# Side-chain swaps in a nanobody modelled against muconolactone delta-isomerase

Target, muconolactone delta-isomerase: MQQQVNKPDTMLLTILLKHDQSHNLEQIQAHMKKQNWWERFPVEGTRVVSWTVAMGLGQIVTLELPPALLGQVNVELERSAWGVFRTECYPTYDFVPVRERIRERIRNGGQ

Starting nanobody, numbered sequentially along the chain: DVQLQASGGGSVQAGGSLRLSCVASQNVPSFDKMGWYRQVPGSQRERVALIFLSLTDYAGSVEGRFTISRDNAKNSIYLQMNNLKPEDSAVYYCRAQRWDIYWGQGTQVTVSS

Structure prediction before any mutation:
Amino acid sequence: MQQQVNKPDTMLLTILLKHDQSHNLEQIQAHMKKQNWWERFPVEGTRVVSWTVAMGLGQIVTLELPPALLGQVNVELERSAWGVFRTECYPTYDFVPVRERIRERIRNGGQ
Amino acid sequence: DVQLQASGGGSVQAGGSLRLSCVASQNVPSFDKMGWYRQVPGSQRERVALIFLSLTDYAGSVEGRFTISRDNAKNSIYLQMNNLKPEDSAVYYCRAQRWDIYWGQGTQVTVSS
């Protein structure tokens, strides 16, 4: 049975690509080129919400994706990022709607 | 629907230059990644150049000769191809990604000896 006119649910996932510092920038870049990282990532069916460098830590990437693609994202990290990065992944949610509900409650009743 | 239109192909002698362009036919949000692929008959499409944010990535066979650039205001990318060689002859396709992957129609590049 086809899902009735429901958009797929999505989630946010925050990925830390942490330097282990046993590799310098040139070695990291060579590894990522050899693994075709820039061609393979982000995984099809996902969207980049943000991608930043936290100096001293590494890279922080937040994707939006259907939960069904979590395994595929993990496999790609293990395939092409491991070797030069330690990776951590965290389920993430957007706090802005929560903050707006809190503000609305304050305006309506919290004096 | 997103449609990508590639142009700028043609014939040139070895050592020459060409500039390819690719533009989205509709207003769309910025793509996460855009790039150029090429294909000769009987082979699979191969990556030529990708641009992602401000980062670029090139196939080894074209590095130093080809330059990809992006105009986010026009949702366009360009491929400047210098010092062309006969082995660069192929149909060139642009590719864009945001959630899904979109391909443009090819533009033929022919480099004669």
């Amino acid at each position: 049975m086809q899902q009735q006119v429901n958009k797929p649910d999505t989630m946010l996932l925050t990925i830390l690509l942490k330097h282990d510092q046993s590799h310098n920038l040139e070695q990291i870049q060579a590894h990522m080129k050899k693994q075709n990282w820039w061609e393979r990532f982000p995984v099809e069916g996902t969207r980049v919400v943000s991608w930043t460098v936290a100096m001293g830590l590494g890279q922080i990437v937040t994707l939006e994706l259907p939960p069904a693609l979590l395994g595929q994202v993990n496999v790609e990290l293990e395939r092409s990022a491991w070797g030069v990065f330690r990776t951590e992944c965290y389920p993430t949610y957007d706090f802005v709607p929560v903050r707006e509900r809190i503000r609305e409650r304050i305006r309506n009743g919290g004096q | 629907d997103v449609q990508l239109q590639a142009s700028g192909g043609g014939s040139v002698q070895a050592g020459g230059s060409l500039r390819l362009s690719c533009v989205a036919s509709q207003n769309v949000p910025s793509f996460d990644k855009m790039g150029w692929y090429r294909q000769v008959p009987g082979s699979q499409r191969e990556r030529v150049a990708l641009i992602f944010l401000s980062l670029t990535d090139y196939a080894g066979s074209v590095e130093g000769r080809f330059t990809i650039s992006r105009d986010n205001a026009k949702n366009s990318i360009y491929l400047q191809m210098n010092n062309l060689k006969p082995e660069d002859s192929a149909v060139y396709y642009c590719r864009a990604q945001r959630w899904d992957i979109y391909w443009g129609q090819g533009t033929q590049v022919t480099v004669s000896s």

All structures and binding outcomes described here were computed predictions, not experimental measurements.

## L50→R

L50→R likely disfavored complex formation by a wide margin. In the starting design, L50 in the binder's CDR2 lay against the target's helical residues W38 and E39. Arginine might have paired with that glutamate, but the variant could not be placed reliably on the target, suggesting that a long, charged side chain fitted poorly here.

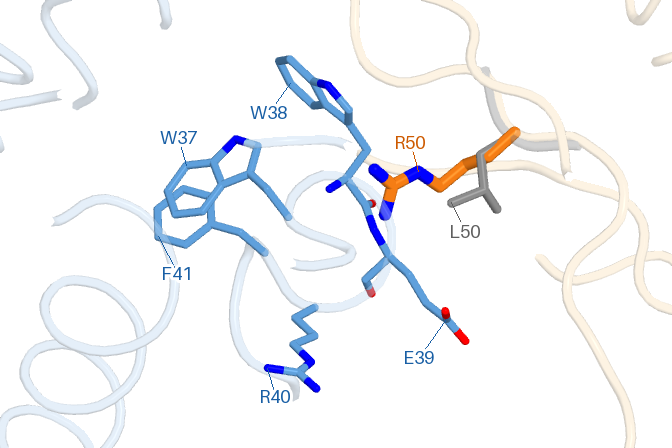
L50→R laid onto the earlier design's pose near target W38 and E39, with the old side chain in gray, the new one in orange and target residues in blue. Dashes in these pictures mark polar contacts in a single prediction; the text counts only contacts that most of the models share.

## L50→H and L53→I

With L50→H and L53→I, the binder was expected to bind far less tightly, and its position on the target became uncertain. Histidine brought a polar ring to position 50, while isoleucine shifted the branch point of a CDR2 side chain that had rested on target W51. Either swap could have spoiled the fit.

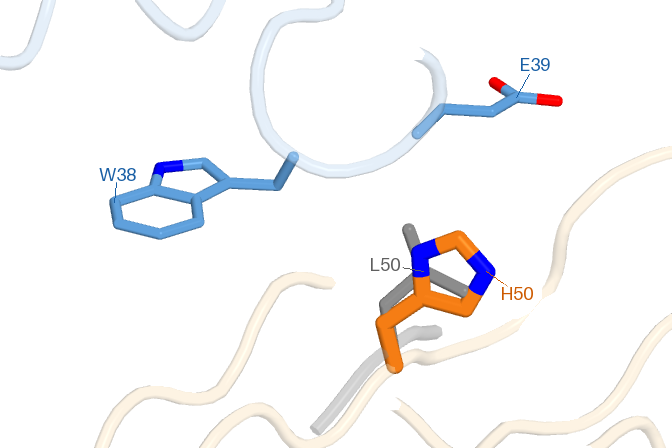
L50→H shown with target W38 and E39.

## L50→K

Relative to the running best, still the starting design, L50→K made the predicted interaction much weaker. No dependable binding arrangement emerged. Lysine is slimmer than arginine yet also fared badly, so nonpolar packing against target W38 and E39 probably mattered more than offering E39 a positive charge.

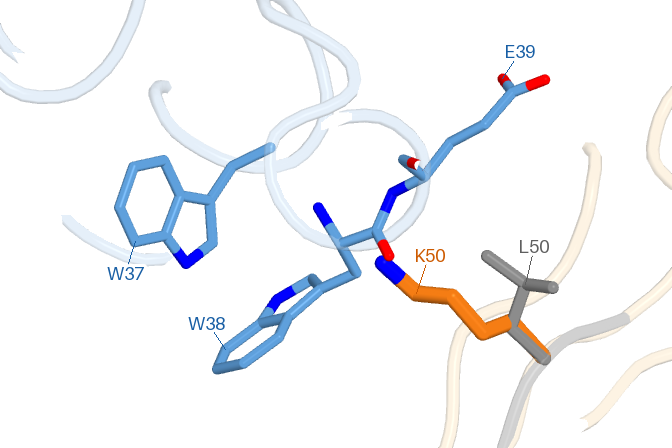
L50→K laid onto the earlier design's pose beside target W37, W38 and E39.

## K33→A and L50→R

The computed outcome for K33→A with L50→R was a large loss against the running best, again without a trustworthy placement. The binder's K33, in CDR1, had hydrogen-bonded to the backbone of target W38, E39 and F41, which alanine's side chain cannot do. Removing this positive charge did not rescue R50, and since L50→R was damaging alone, the cost of alanine remained unknown.

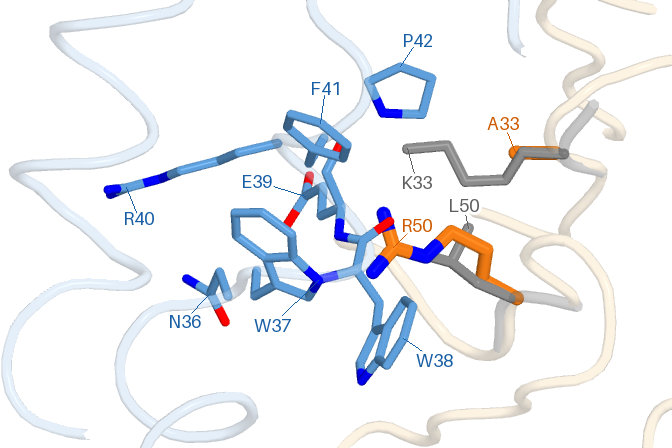
K33→A and L50→R laid onto the earlier design's pose along target N36 to P42.

## W99→N

For W99→N, predicted binding was far lower, and the complex had no reliable geometry. The binder's W99, in CDR3, had packed against target T10, G45, T46, R47 and E64, while its backbone hydrogen-bonded to those of G45 and T46. Small, polar asparagine probably could not replace the broad indole surface spanning these loop and strand residues.

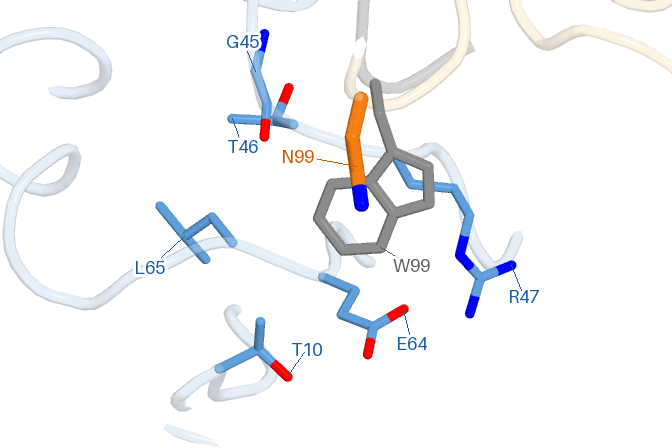
W99→N shown with target T10, G45, T46, R47 and E64.

## L50→W and I101→H

Swapping in L50→W and I101→H left a much weaker predicted binder, whose orientation was unresolved. Tryptophan may have been too bulky beside target W38 and E39. However, histidine also replaced a CDR3 isoleucine that had leaned on target E44, so the loss could not be assigned to either swap.

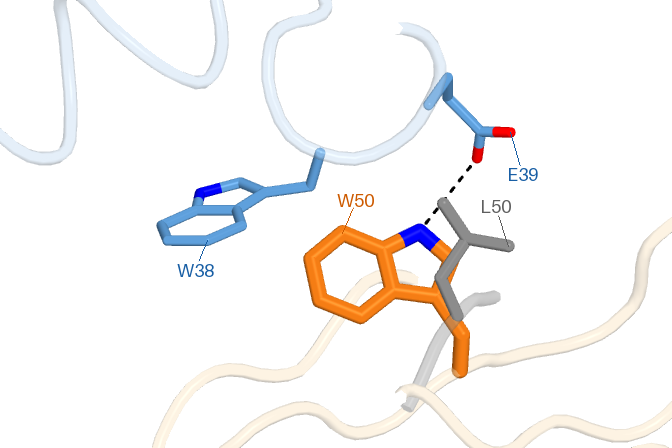
L50→W shown with target W38 and E39.

## D32→G and L53→I

D32→G with L53→I likely disfavored complex formation strongly, and no convincing complex was obtained. The binder's D32, in CDR1, had packed on target V48 and hydrogen-bonded to its backbone. Glycine removed that side chain and may have loosened the loop, although altered packing of binder position 53 on target W51 could also have contributed.

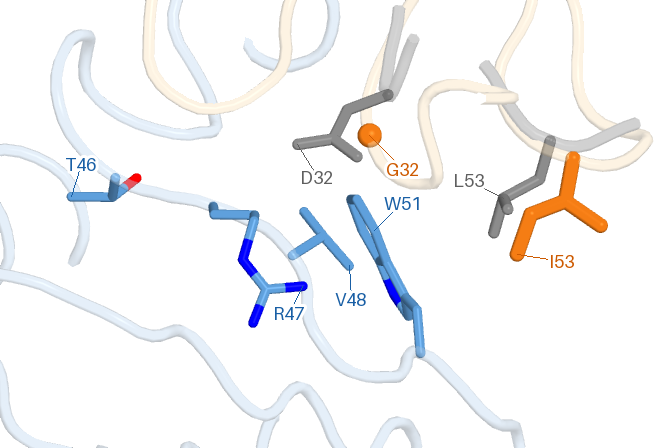
D32→G and L53→I shown with target T46, R47, V48 and W51.

## R98→Y

With R98→Y, the binder was expected to bind more tightly, and this variant became the running best. The binder's R98, in CDR3, had packed against target R47, putting like charges close together. Tyrosine preserved the packing with a neutral ring.

Target R47 also gained a salt bridge and packing from binder D32, and a hydrogen bond from the backbone of binder S30. Relief of repulsion, together with this closer CDR1 engagement, plausibly outweighed the loss of binder L50's contact with target W38 and binder W99's backbone bond to target T46.

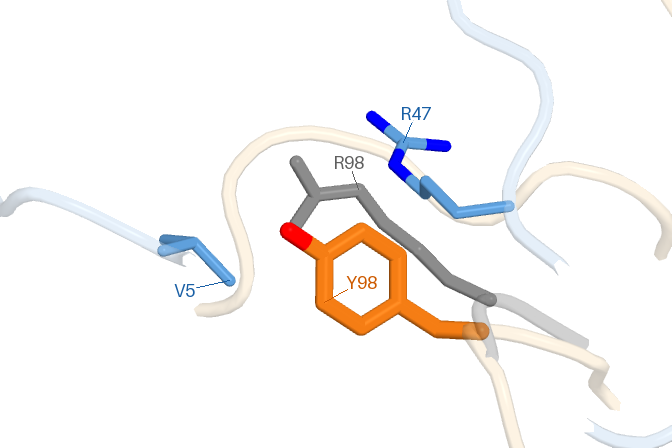
R98→Y shown with target V5 and R47.

## F52→L and L55→F

Relative to the running best, F52→L with L55→F made the predicted interaction stronger, and both swaps were carried forward alongside Y98. In the binder's CDR2, F52 had touched target W38, P42, V48 and W51, whereas leucine touched only P42 and W51. Binder position 55 stayed against target W38, now with an aromatic ring.

Moving bulk from position 52 to 55 may have suited this hydrophobic patch better. The contacts alone did not explain the gain, and neither swap was tested separately.

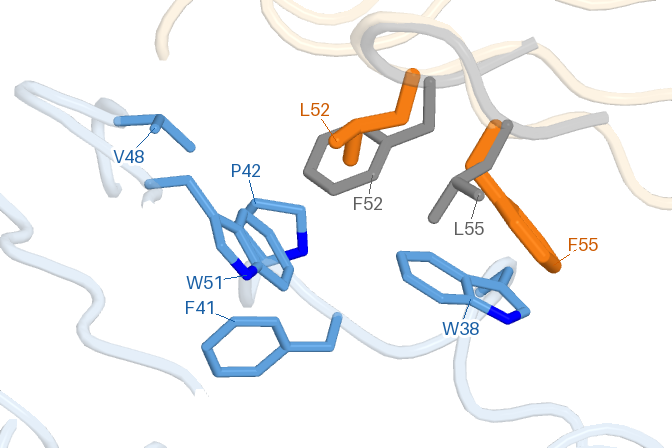
F52→L and L55→F shown with target W38, F41, P42, V48 and W51.

## R95→N and Y98→S

The computed outcome for R95→N with Y98→S was a large loss against the new running best. In the binder's CDR3, R95 had only grazed target E39, and asparagine made no consistent target contact. Serine gave up tyrosine's packing on target R47 and merely brushed T46. Losing the ring was a plausible cause, but a contribution from position 95 could not be excluded.

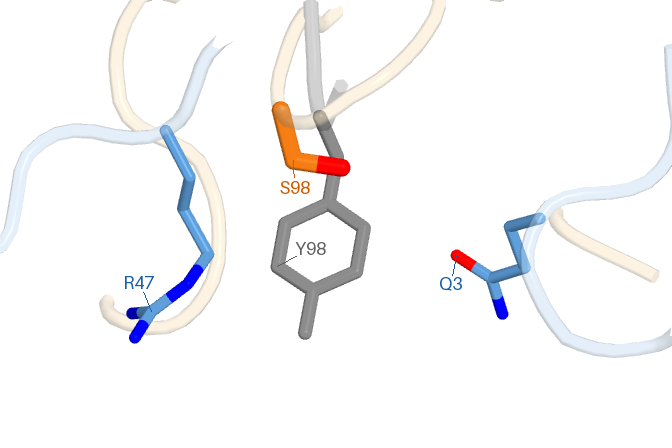
Y98→S shown with target Q3 and R47.

## D57→N

For D57→N, modelled binding was much lower. Like aspartate, asparagine at this CDR2 position packed on target W38, but it could not form the salt bridge to target K33. That lysine also lost its hydrogen bond to the backbone of binder Y58.

Binder L52 gained contact with target W38, and binder R47 no longer lay near the like-charged target K33, yet neither change compensated. Because the swap nearly preserved shape, the negative charge appeared to be what mattered.

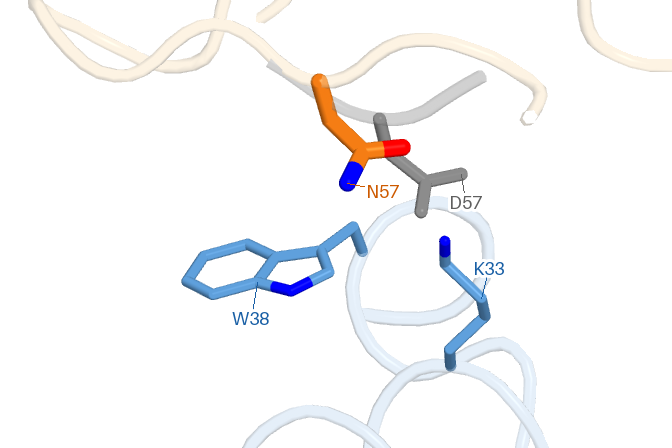
D57→N shown with target K33 and W38.

## D32→E

Swapping in D32→E left a far weaker predicted binder. Glutamate retained the packing and backbone hydrogen bond at target V48, but lost both the salt bridge and packing with target R47. Binder F31 came against target V48 and V49, while binder L52 traded target P42 for W38. With the charge unchanged, the extra methylene probably misplaced the carboxylate and shifted CDR1.

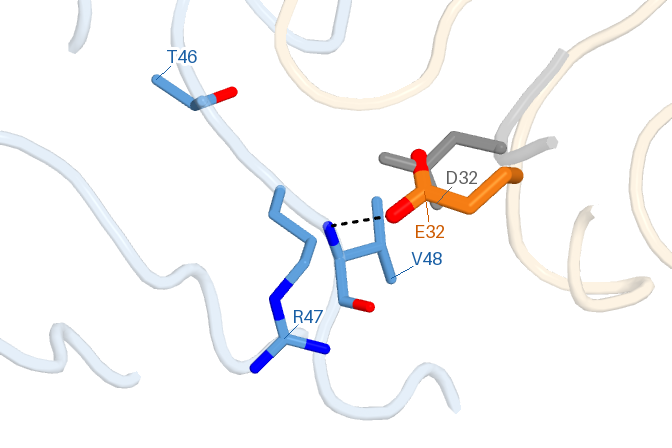
D32→E shown with target T46, R47 and V48.

## Y98→E

Y98→E likely disfavored complex formation to a large degree. Although complementary in charge to target R47, glutamate packed against it without forming a salt bridge, and binder D32 lost its own bridge and packing there. A new contact between binder L52 and target W38 did not offset this. Taken with the arginine and serine variants, the result suggested that position 98 was best served by a neutral ring that left target R47 available to D32.

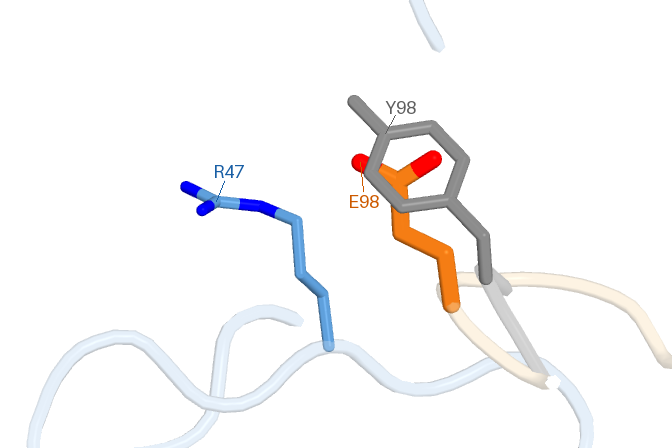
Y98→E shown with target R47.

## L52→R

With L52→R, the binder was expected to bind much less tightly, and it could not be positioned with confidence. Leucine had sat against target P42 and W51, and phenylalanine had occupied the same patch earlier. Arginine would probably have buried a charge among nonpolar groups with no partner to balance it.

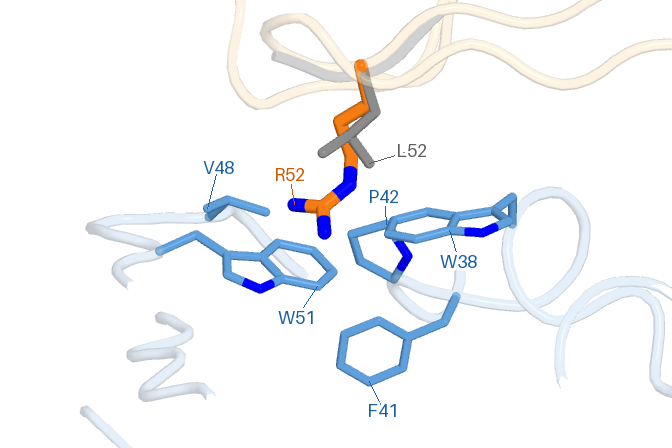
L52→R laid onto the earlier design's pose among target W38, F41, P42, V48 and W51.

## F55→D and I101→Y

Relative to the running best, F55→D with I101→Y made the predicted interaction far weaker and left the binding geometry in doubt. Aspartate replaced the binder's ring on target W38 with a small, charged group, while tyrosine added bulk beside target E44. Lost hydrophobic packing was a reasonable explanation, but the swaps' effects were not separated.

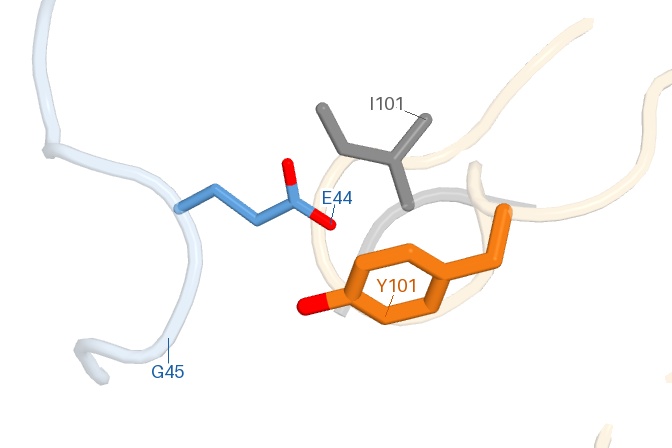
I101→Y laid onto the earlier design's pose beside target E44 and G45.

## F31→W and K33→Q

The computed outcome for F31→W with K33→Q was a loss against the running best, though a milder one than the others. Neither ring at binder position 31, in CDR1, touched the target consistently. Glutamine kept the hydrogen bond to the backbone of target W38, but not those that lysine had made to E39 and F41.

Binder L50 also lost target E39, and binder L52 moved from target P42 to W38, while CDR3 gained contacts with target E44 and G45. Lysine's ammonium group probably suited the backbone carbonyls better than an amide did, although W31 may have acted indirectly.

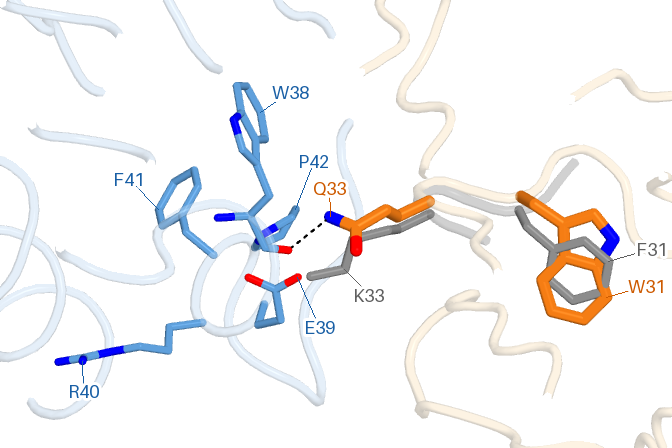
F31→W and K33→Q shown with target W38 to P42.

## W99→Q

For W99→Q, predicted binding was far lower. In the running best, binder W99 packed on target K7, T10, T46, R47 and E64. Glutamine kept the backbone hydrogen bond to target G45 but packed only on G45 and R47. Elsewhere, target W38 gained binder L52 and lost binder D57. As with asparagine, an amide seemed unable to cover the surface that tryptophan had occupied.

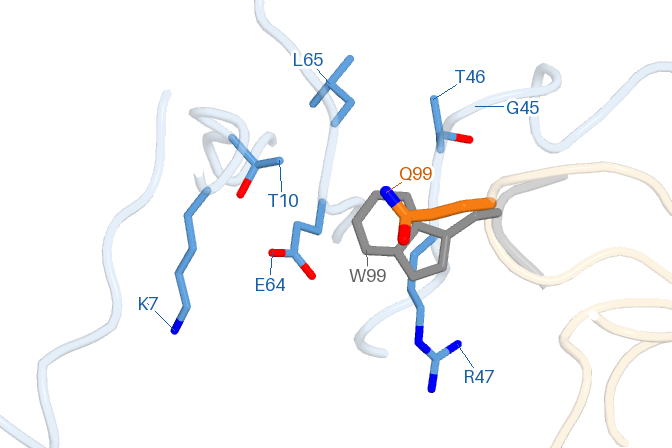
W99→Q shown with target K7, T10, G45, T46, R47 and E64.

## The resulting design and the target's preferences

The best design overall carried R98→Y, F52→L and L55→F. It was predicted to bind far better than the starting nanobody, with a confidently modelled interface.

Its sequence was: DVQLQASGGGSVQAGGSLRLSCVASQNVPSFDKMGWYRQVPGSQRERVALILLSFTDYAGSVEGRFTISRDNAKNSIYLQMNNLKPEDSAVYYCRAQYWDIYWGQGTQVTVSS

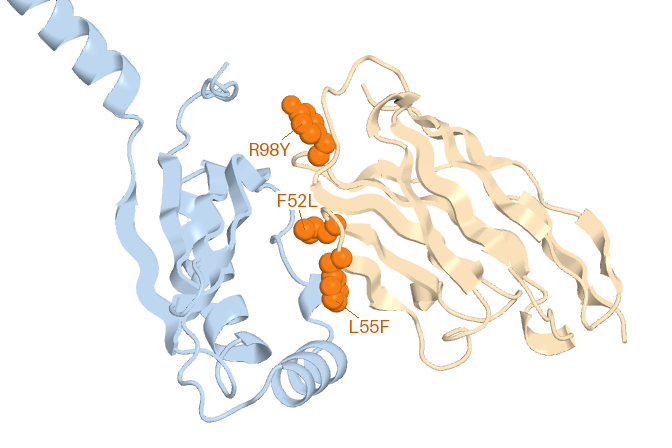
The whole final complex, with the target in pale blue, the binder in pale orange and side chains that differ from the start as orange spheres.

Around target R47, the predictions favored a neutral aromatic at binder position 98, the short acid D32 as the salt-bridge partner, and the large ring of W99 reaching across to target T10 and E64. On the surface formed by target W38, E39, P42 and W51, they favored hydrophobic binder residues: leucine at 50, and L52 combined with F55.

Polar anchors flanked this packing. The predictions favored a negative charge at binder position 57 facing target K33 and, less certainly, lysine at binder position 33 against the target backbone. Binder Y37, R47 and E63 also made polar contacts with target E39 or K33 but were never varied, while L53 and I101 were changed only alongside other residues.

The predictions argued against positive charges at binder positions 50 and 52, either charge at 98, amides at 57 or 99, and a longer acid at 32. An opposite charge nearby on the target was not sufficient reason to give up a well-packed side chain.